# Fitting a minibinder to ribosomal lysine N-methyltransferase 5

On the surface of ribosomal lysine N-methyltransferase 5, from Saccharomycetaceae yeasts, helical stretches from the two ends of the sequence lie together, mixing acidic side chains with aromatic and aliphatic ones. This is the patch our 63-residue minibinder comes to cover.

Target: MVFHLKPFDVDNIHEHIFDRYTLLESLADGLSQDLGIHQRDEIVQVDIEPPITTKVKGKRKASKGLQPYNFTIRQSIAGLNSSSNANSTTGYVLWSTTPTFARWLLYDGNALPLREEDTDTSIPAIFSGSKSTAVVELGSGISGILPIVLGDQVDHYVCTDQKGILSKLKYNIEENLLQFNRRRCISEFLQIEPPSNEDQQRRNTRLEIMELDWEKFNGPTAQTHLTRISEECSTVHIVAMDVIYNDFLIDPFLKTLNHLRNYYLNEGLITHCIVGIHLRAQDVVEAFLERAILEYNLPICSVEDPFLEKTRVSLYYI

Starting binder: MSEEERRLEELMEEAREAAERGASPERMRRLIRQIMKQARKVGQYERASEFLREAFPEYFRQR

Predicted starting complex, target first:
């Protein structure tokens, strides 16, 4: 039930790469399913639903306590084309890493049963034992999937990306806010429907969007959305999905991640990082792991899980 | 050459031979781990990394 962590050092990076790509080679369907299937459509429908066959007897009731999420996402083909040079970004379109991570987090390898022996209901292991929890997402992109999926379960969610992404991200979050239904969403940045004066007894989640340029980031102290987390939460998760797709982004990303992690650790928060990498080129994964360990001394682990092994997604936990 | 450097050369040759014989994935994984561990010990990590890309291009190729 608890996801398995395998610690890294530089001595087992190549072993890890060998194991992952050997496994992918044996799974022909796994290799073909992650080739950017959402790139061509301006409007993409994404469904994140519990597996029907999750329980031995729970064919129809696999979703007890497990909420499905259904998204309609507008992406920017024009934005992708205009960034085809050295400054191109994948943030203008949705890639499969984010939905894969959300499904794993909610339903598959990361779900813990509630107390007792109730195996039909679960919570994500990432939130187990936490009193007040925040998520800071690095490289959120335009989709808004994780802010809604995870924001519906935490007290604070801060989306970050470069300036050109933020308006499309805002649009997609606002268009899918009906999926946000366990918590009451509050925000300084999002346009939320006026709260009814009814019996909304849900706990609040503060969902915010801010600019964060990895090349220019000087730490969180000048950023109200980031410092509020240290004042109001006991736990923070720094989450980044499919943001490491070329070598020159590795150092700016790791510098930013390390700065945030150290800030929250120094503020006394339980602080963890989750980085999802889409397995494209082996040398990018190698360089990421090497620099994380050698230059930043990060205590990085791989997440070992049968569901993830059937995908092109590799998760790393700090 | 030191004894530790000779050990690295032996591991690299063993891995090349094992790959040619179609050794099991478990054996190849173990050899890869031993190579990188030994290479780090003798300060030849980059050389060993390049060896793996050359010897096993299907698993360690560049873009």
């Amino acid at each position: 039930m608890v996801f398995h962590l395998k610690p890294f050092d530089v001595d087992n990076i190549h072993e890890h790469i060998f194991d992952r790509y050997t496994l992918l080679e044996s799974l022909a369907d796994g290799l073909s399913q992650d080739l950017g299937i959402h790139q061509r459509d301006e409007i993409v429908q994404v469904d994140i639903e519990p597996p029907i066959t999750t329980k031995v007897k729970g064919k129809r009731k696999a979703s007890k306590g497990l909420q499905p999420y259904n998204f309609t996402i507008r992406q920017s083909i024009a934005g992708l084309n205009s960034s085809s040079n050295a400054n191109s970004t994948t943030g203008y379109v949705l890639w499969s890493t984010t939905p894969t991570f959300a499904r794993w987090l909610l339903y598959d390898g990361n779900a813990l049963p509630l107390r007792e022996e109730d195996t039909d209901t679960s919570i994500p292991a990432i939130f187990s034992g936490s009193k007040s929890t925040a998520v800071v997402e690095l490289g959120s992109g335009i989709s808004g999937i994780l802010p809604i999926v995870l924001g519906d379960q935490v007290d604070h969610y801060v989306c970050t990306d470069q300036k050109g992404i933020l308006s499309k991200l805002k649009y997609n979050i606002e268009e899918n806010l009906l999926q946000f239904n366990r918590r009451r969403c509050i925000s300084e940045f999002l346009q939320i429907e006026p709260p009814s004066n009814e019996d909304q007894q849900r706990r609040n989640t503060r969902l915010e969007i801010m600019e964060l340029d990895w090349e220019k980031f000087n730490g969180p102290t000048a950023q109200t959305h980031l410092t509020r987390i240290s004042e109001e939460c006991s736990t923070v998760h720094i989450v980044a999905m499919d943001v490491i797709y070329n070598d020159f982004l590795i150092d700016p990303f790791l510098k930013t991640l390390n700065h945030l992690r150290n800030y929250y650790l120094n503020e006394g928060l339980i602080t963890h990082c989750i980085v999802g990498i889409h397995l494209r080129a082996q040398d990018v994964v190698e360089a990421f792991l090497e620099r994380a360990i050698l230059e930043y001394n990060l205590p990085i682990c791989s997440v070992e899980d049968p569901f993830l092994e059937k995908t092109r997604v590799s998760l790393y936990y700090i | 050459m030191s004894e530790e450097e000779r050990r690295l050369e032996e591991l690299m040759e063993e891995a090349r031979e094992a790959a040619e014989r179609g050794a099991s994935p478990e054996r190849m994984r173990r050899l890869i781990r031993q190579i990188m561990k030994q290479a780090r010990k003798v300060g030849q990590y980059e050389r060993a990394s390049e060896f793996l890309r050359e010897a096993f291009p299907e698993y360690f190729r560049q873009r």

Structures and binding changes alike are computed predictions, not measurements. Each design mutates the parent sequence, meaning the best binder so far.

## R61→K + R63→I

Both arginines sit at the C-terminal end of the starting binder, which cannot be placed reliably on the target. Introducing these mutations decreases predicted affinity. The placement remains uncertain, so contacts offer no explanation.

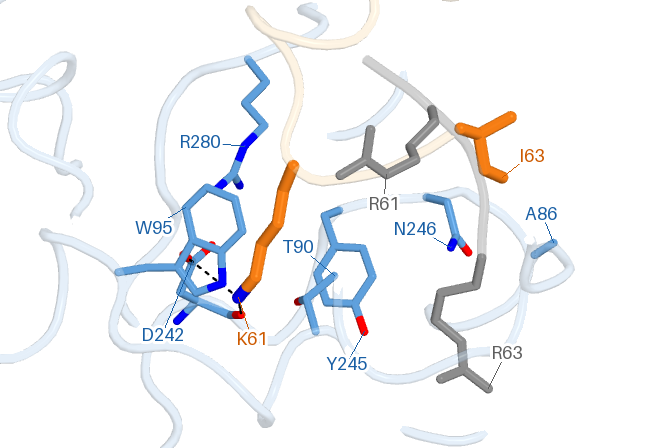
R61→K + R63→I with the old binder overlaid on the new pose, showing old side chains in gray, new ones in orange and target residues, including W95, Y245 and R280, in blue. Only one of the repeated predictions is pictured each time, with dashes for its possible hydrogen bonds; a bond that most other predictions lack is treated as absent in the text.

## S2→T + P57→D

S2 lies in the binder's opening loop and P57 in helix 3, neither with dependable contacts. As far as predicted binding goes, the pair is highly beneficial, and this becomes the parent sequence.

D57 hydrogen-bonds to target Q282, while T2 has no lasting contact. Removing a proline may steady helix 3, though neither mutation is tested alone.

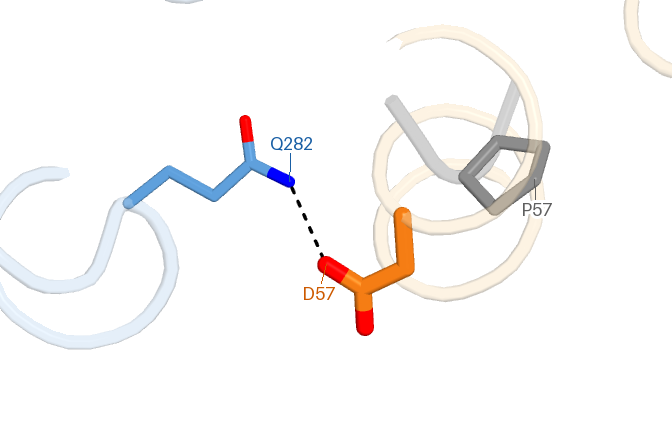
P57→D beside target Q282.

## R33→F + R53→Q

In helix 2, R33 forms a salt bridge with target E15. In helix 3, R53 pairs with target E286 and rests against D283. In silico, these mutations should lower affinity.

F33 leans on target D11, Q53 touches and hydrogen-bonds to target E286, and binder Y45 loses its hydrogen bond to target E290. Giving up positive charges probably suits this acidic surface poorly.

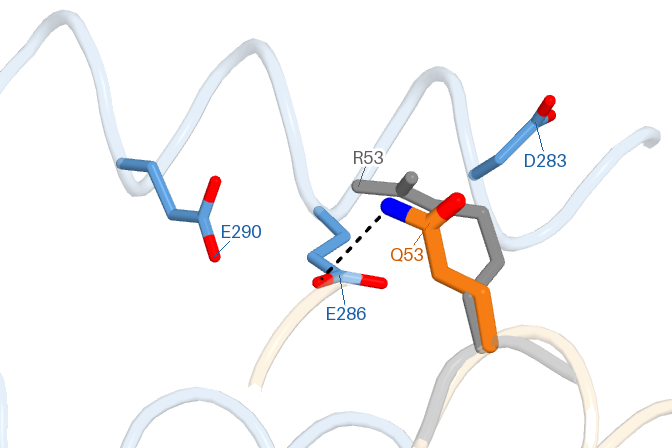
R53→Q with target D283, E286 and E290.

## A48→G + L52→F

Within helix 3, A48 has no consistent partner and L52 touches target H14. Introducing this pair increases modelled affinity, and both mutations join the parent sequence.

G48 stays out of contact, while F52 reaches target H14, I17 and E286. Nearby contacts rearrange, with binder Y45 settling against target H14 but releasing E290. The larger ring plausibly fills the space between the target's helices, although glycine may contribute too.

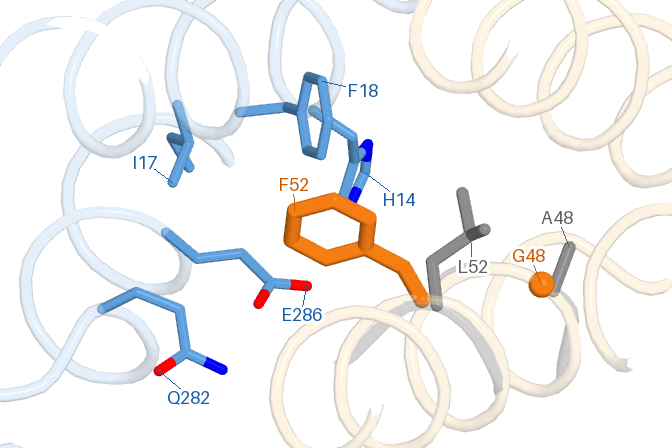
A48→G + L52→F with target H14, I17 and E286 among the neighbours.

## F56→A + Y59→A

Farther along helix 3, F56 lies against target Y21 and Q282, and Y59 against target F18. For binding, the double alanine is predicted to be strongly detrimental.

A56 reaches only target Q282, and A59 has no stable contact. Methyl groups are probably too small to replace the packing between aromatic rings.

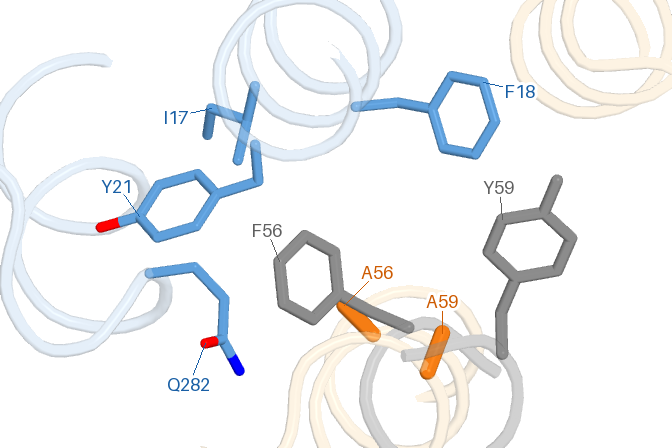
F56→A + Y59→A facing target I17, F18, Y21 and Q282.

## E13→R + R40→H

E13, in helix 1, is outside the interface. R40, in helix 2, touches target V10 and forms a salt bridge with D11. In silico, these changes should leave affinity about the same.

R13 finds no partner, while H40 still meets target V10 and hydrogen-bonds to D11, suggesting the salt bridge is replaceable. The parent sequence stays.

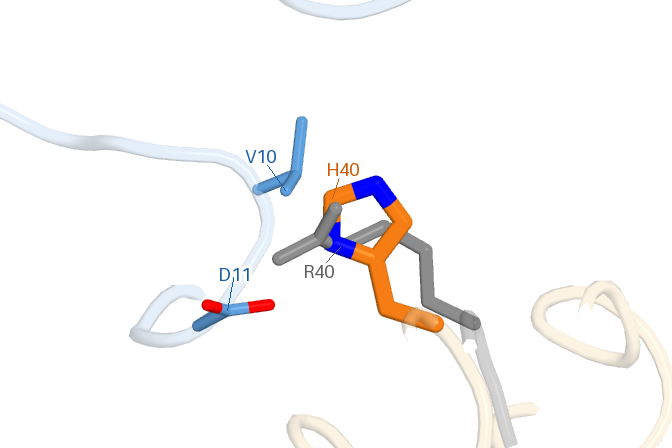
R40→H beside target V10 and D11.

## F56→Y + F60→Y

F56 contacts target Y21 and Q282, while F60, one turn later, covers target F18, Y21 and T22. Adding a hydroxyl to each ring sharply decreases predicted affinity.

Y56 adds target F18 to its contacts. Y60 trades target Y21 for E25 and hydrogen-bonds to T22, and binder F52 leaves target E286. The contacts don't readily explain so large a drop, though partly burying hydroxyls may be costly.

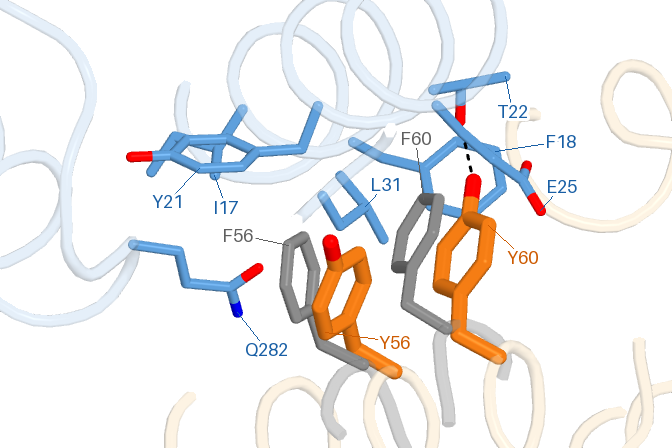
F56→Y + F60→Y near target F18, Y21, T22, E25 and Q282.

## K37→R + R40→Q

From helix 2, K37 rests on target D11, while R40 pairs with that same aspartate and touches target V10. Where computed binding is concerned, the combination is detrimental.

R37 takes over the salt bridge and Q40 stays against target V10, but binder Y45 loses its hydrogen bond to that valine's backbone. This indirect loss may matter more than the relocated charge.

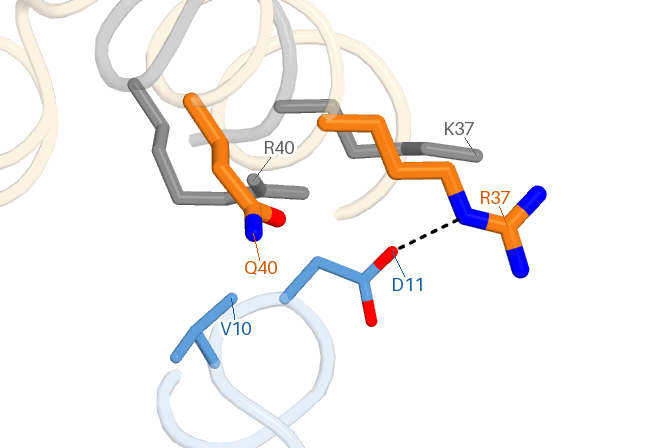
K37→R + R40→Q with target V10 and D11.

## R33→H + F52→T

R33 pairs with target E15, and F52 spans target H14, I17 and E286. In silico, these substitutions should lower affinity substantially.

H33 offers target E15 a hydrogen bond in place of the salt bridge, and T52 only grazes target H14. Binder Y45, R53 and F56 also lose or shift contacts. Small, polar threonine probably leaves the centre underfilled, with the lost charge a possible further cost.

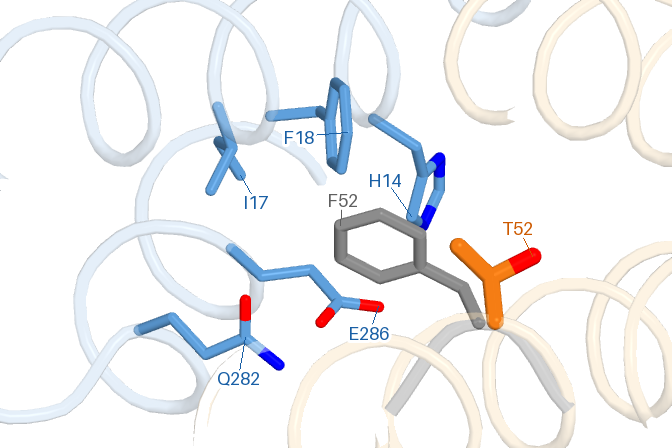
F52→T among target H14, I17, F18, Q282 and E286.

## E4→D + A39→G

Neither E4 in helix 1 nor A39 in helix 2 holds on to the target. Introducing both mutations leaves predicted affinity essentially unchanged. Their replacements also stay outside the interface, which likely explains the tolerance, and neither is kept.

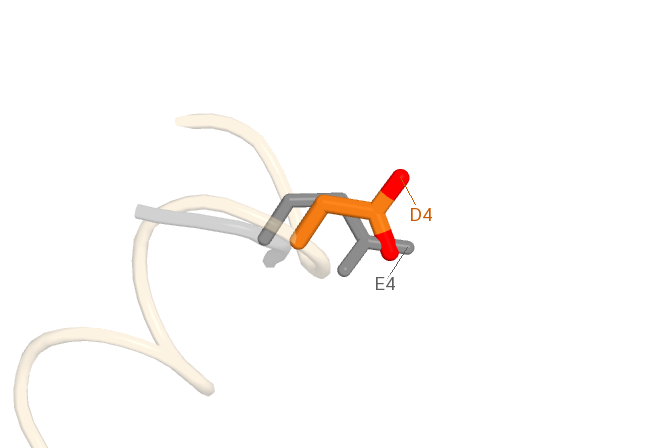
E4→D, with no target residue close enough to draw.

## G48→A + E58→I

These helix 3 residues make no regular contact with the target. As far as binding goes, changing them is expected to be detrimental.

A48 and I58 make none either, yet the interface shifts: binder K37 leaves target D11, and binder Y45 loses its hydrogen bond to target V10, while other contacts appear. An indirect change in how the helices sit could be responsible.

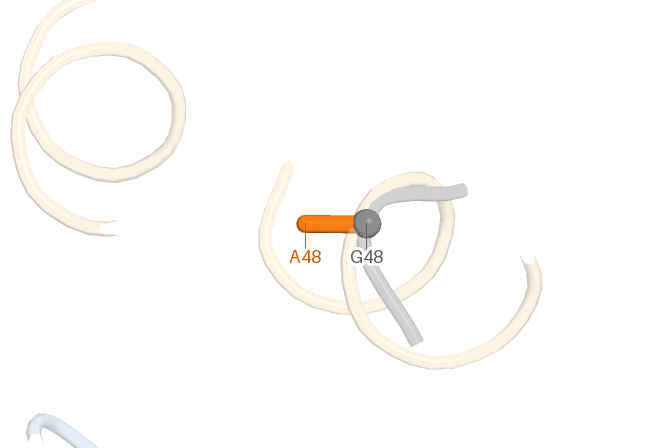
G48→A, with no target residue within drawing distance.

## R29→F + F52→L

R29, in helix 2, lies along target E15, F18 and D19, forming a salt bridge with the last. F52 meets target H14, I17 and E286. In silico, this pair should greatly lower affinity.

F29 retains only target E15, and L52 only target H14. Both reach less of the surface, so the damage may be shared.

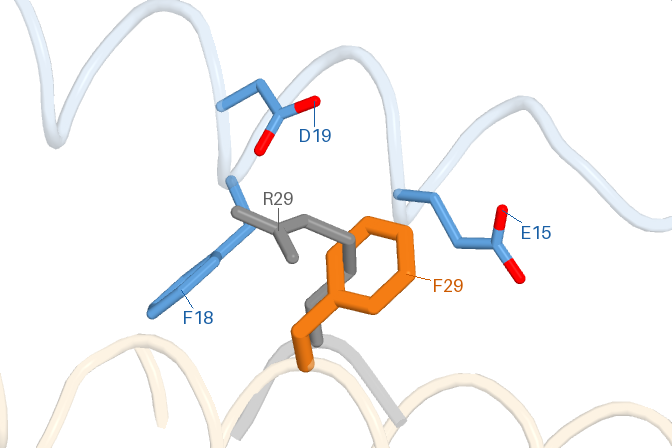
R29→F opposite target E15, F18 and D19.

## P25→Q + F56→D

P25, early in helix 2, touches target T22, while F56 sits against target Y21 and Q282. Introducing these mutations markedly decreases computed affinity.

Q25 gains contact with target F18 and a hydrogen bond to D19. D56 hydrogen-bonds to target Q282, but both it and binder F60 lose target Y21. The new polar bonds apparently cannot repay the lost ring packing, and another negative charge may be unwelcome here.

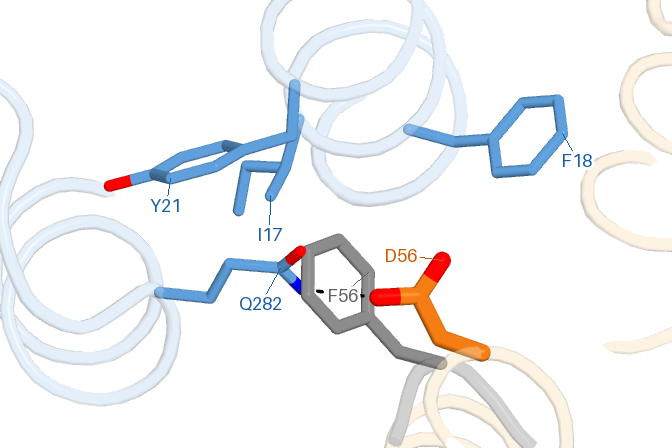
F56→D near target I17, F18, Y21 and Q282.

## M28→Y + R29→F

These helix 2 neighbours both touch target F18, and R29 also engages target E15 and D19. For predicted binding, the two aromatics are severely detrimental.

The binder no longer has a reliable position, so new contacts cannot be read. Crowding around target F18 and loss of the salt bridge are possible causes.

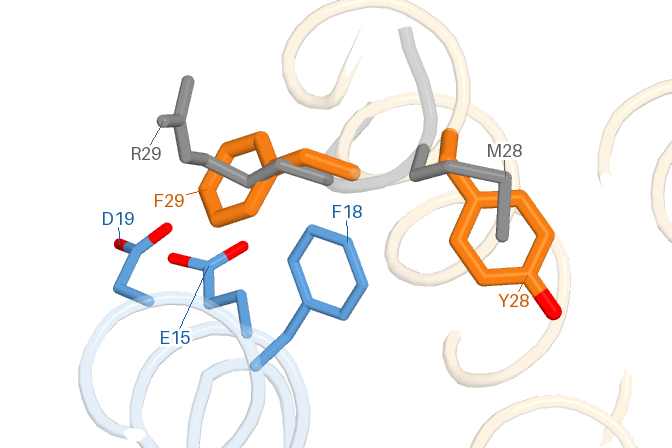
M28→Y + R29→F with target E15, F18 and D19.

## R40→N + Y59→F

R40 engages target V10 and D11, while Y59 rests on target F18. In silico, the pair should not appreciably alter affinity, and the parent sequence stays.

N40 merely brushes the old partners, while F59 preserves the ring contact. Both the salt bridge at 40 and the hydroxyl at 59 appear dispensable.

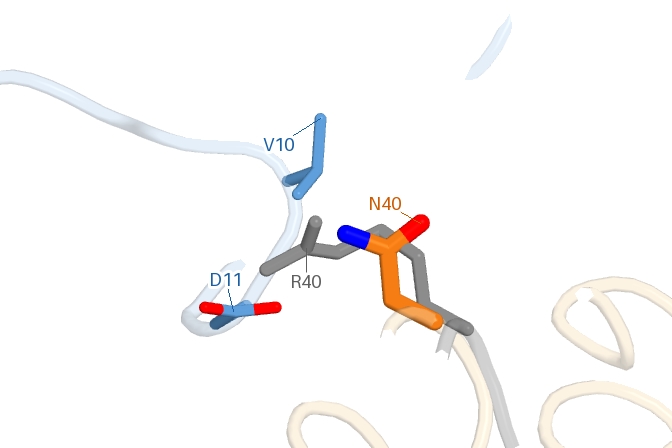
R40→N beside target V10 and D11.

## I32→V + R40→Y

I32, midway along helix 2, contacts target H14 and F18, and R40 meets target V10 and D11. Introducing these mutations steeply decreases predicted affinity.

V32 no longer reaches target F18, and Y40 keeps only target V10. Because other designs tolerate losing the salt bridge at 40, the shorter side chain at 32 is a reasonable suspect, though tyrosine's bulk could also hurt.

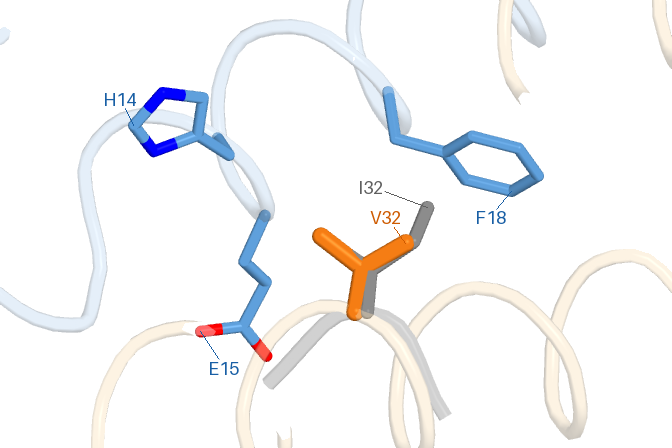
I32→V facing target H14, E15 and F18.

## The resulting binder

The best design carries S2→T + A48→G + L52→F + P57→D. It has a confidently modelled interface and is predicted to bind far better than the start.

Final binder: MTEEERRLEELMEEAREAAERGASPERMRRLIRQIMKQARKVGQYERGSEFFREAFDEYFRQR

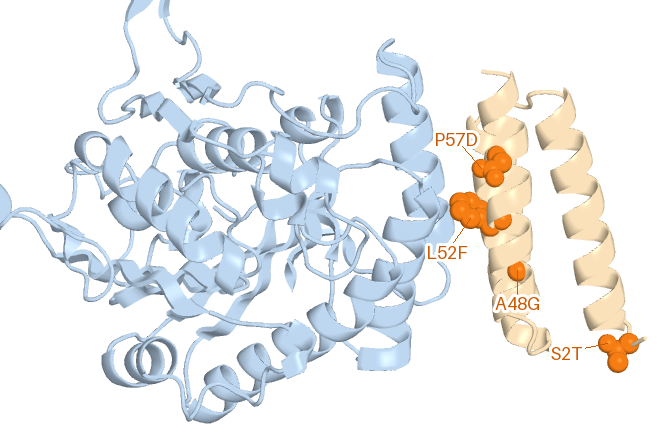
The whole complex, with the target pale blue, the binder pale orange and the side chains from S2→T + A48→G + L52→F + P57→D as orange spheres.

## What this target wants

The predictions favor a hydrophobic centre over target H14, I17, F18 and Y21. Binder helix 3 supplies phenylalanines at 52, 56 and 60, plus tyrosine or phenylalanine at 59, while helix 2 adds M28, I32 and M36. Binder Y45 hydrogen-bonds to the backbone of target V10, and binder S49 to target H14 and E290.

Around that centre, they favor arginines at binder positions 29, 33 and 53, facing target D19, E15 and E286 respectively. Binder position 40 seems more forgiving, accepting histidine or asparagine. Binder D57 does not retain its hydrogen bond in the final model, so any value it has may lie in replacing proline.

Since mutations come in pairs, these individual preferences are inferences. Taken together, the predictions argue against shrinking the central side chains, making 52, 56 or 60 more polar, swapping the arginines at 29, 33 and 53 for neutral residues, or leaving a proline in helix 3.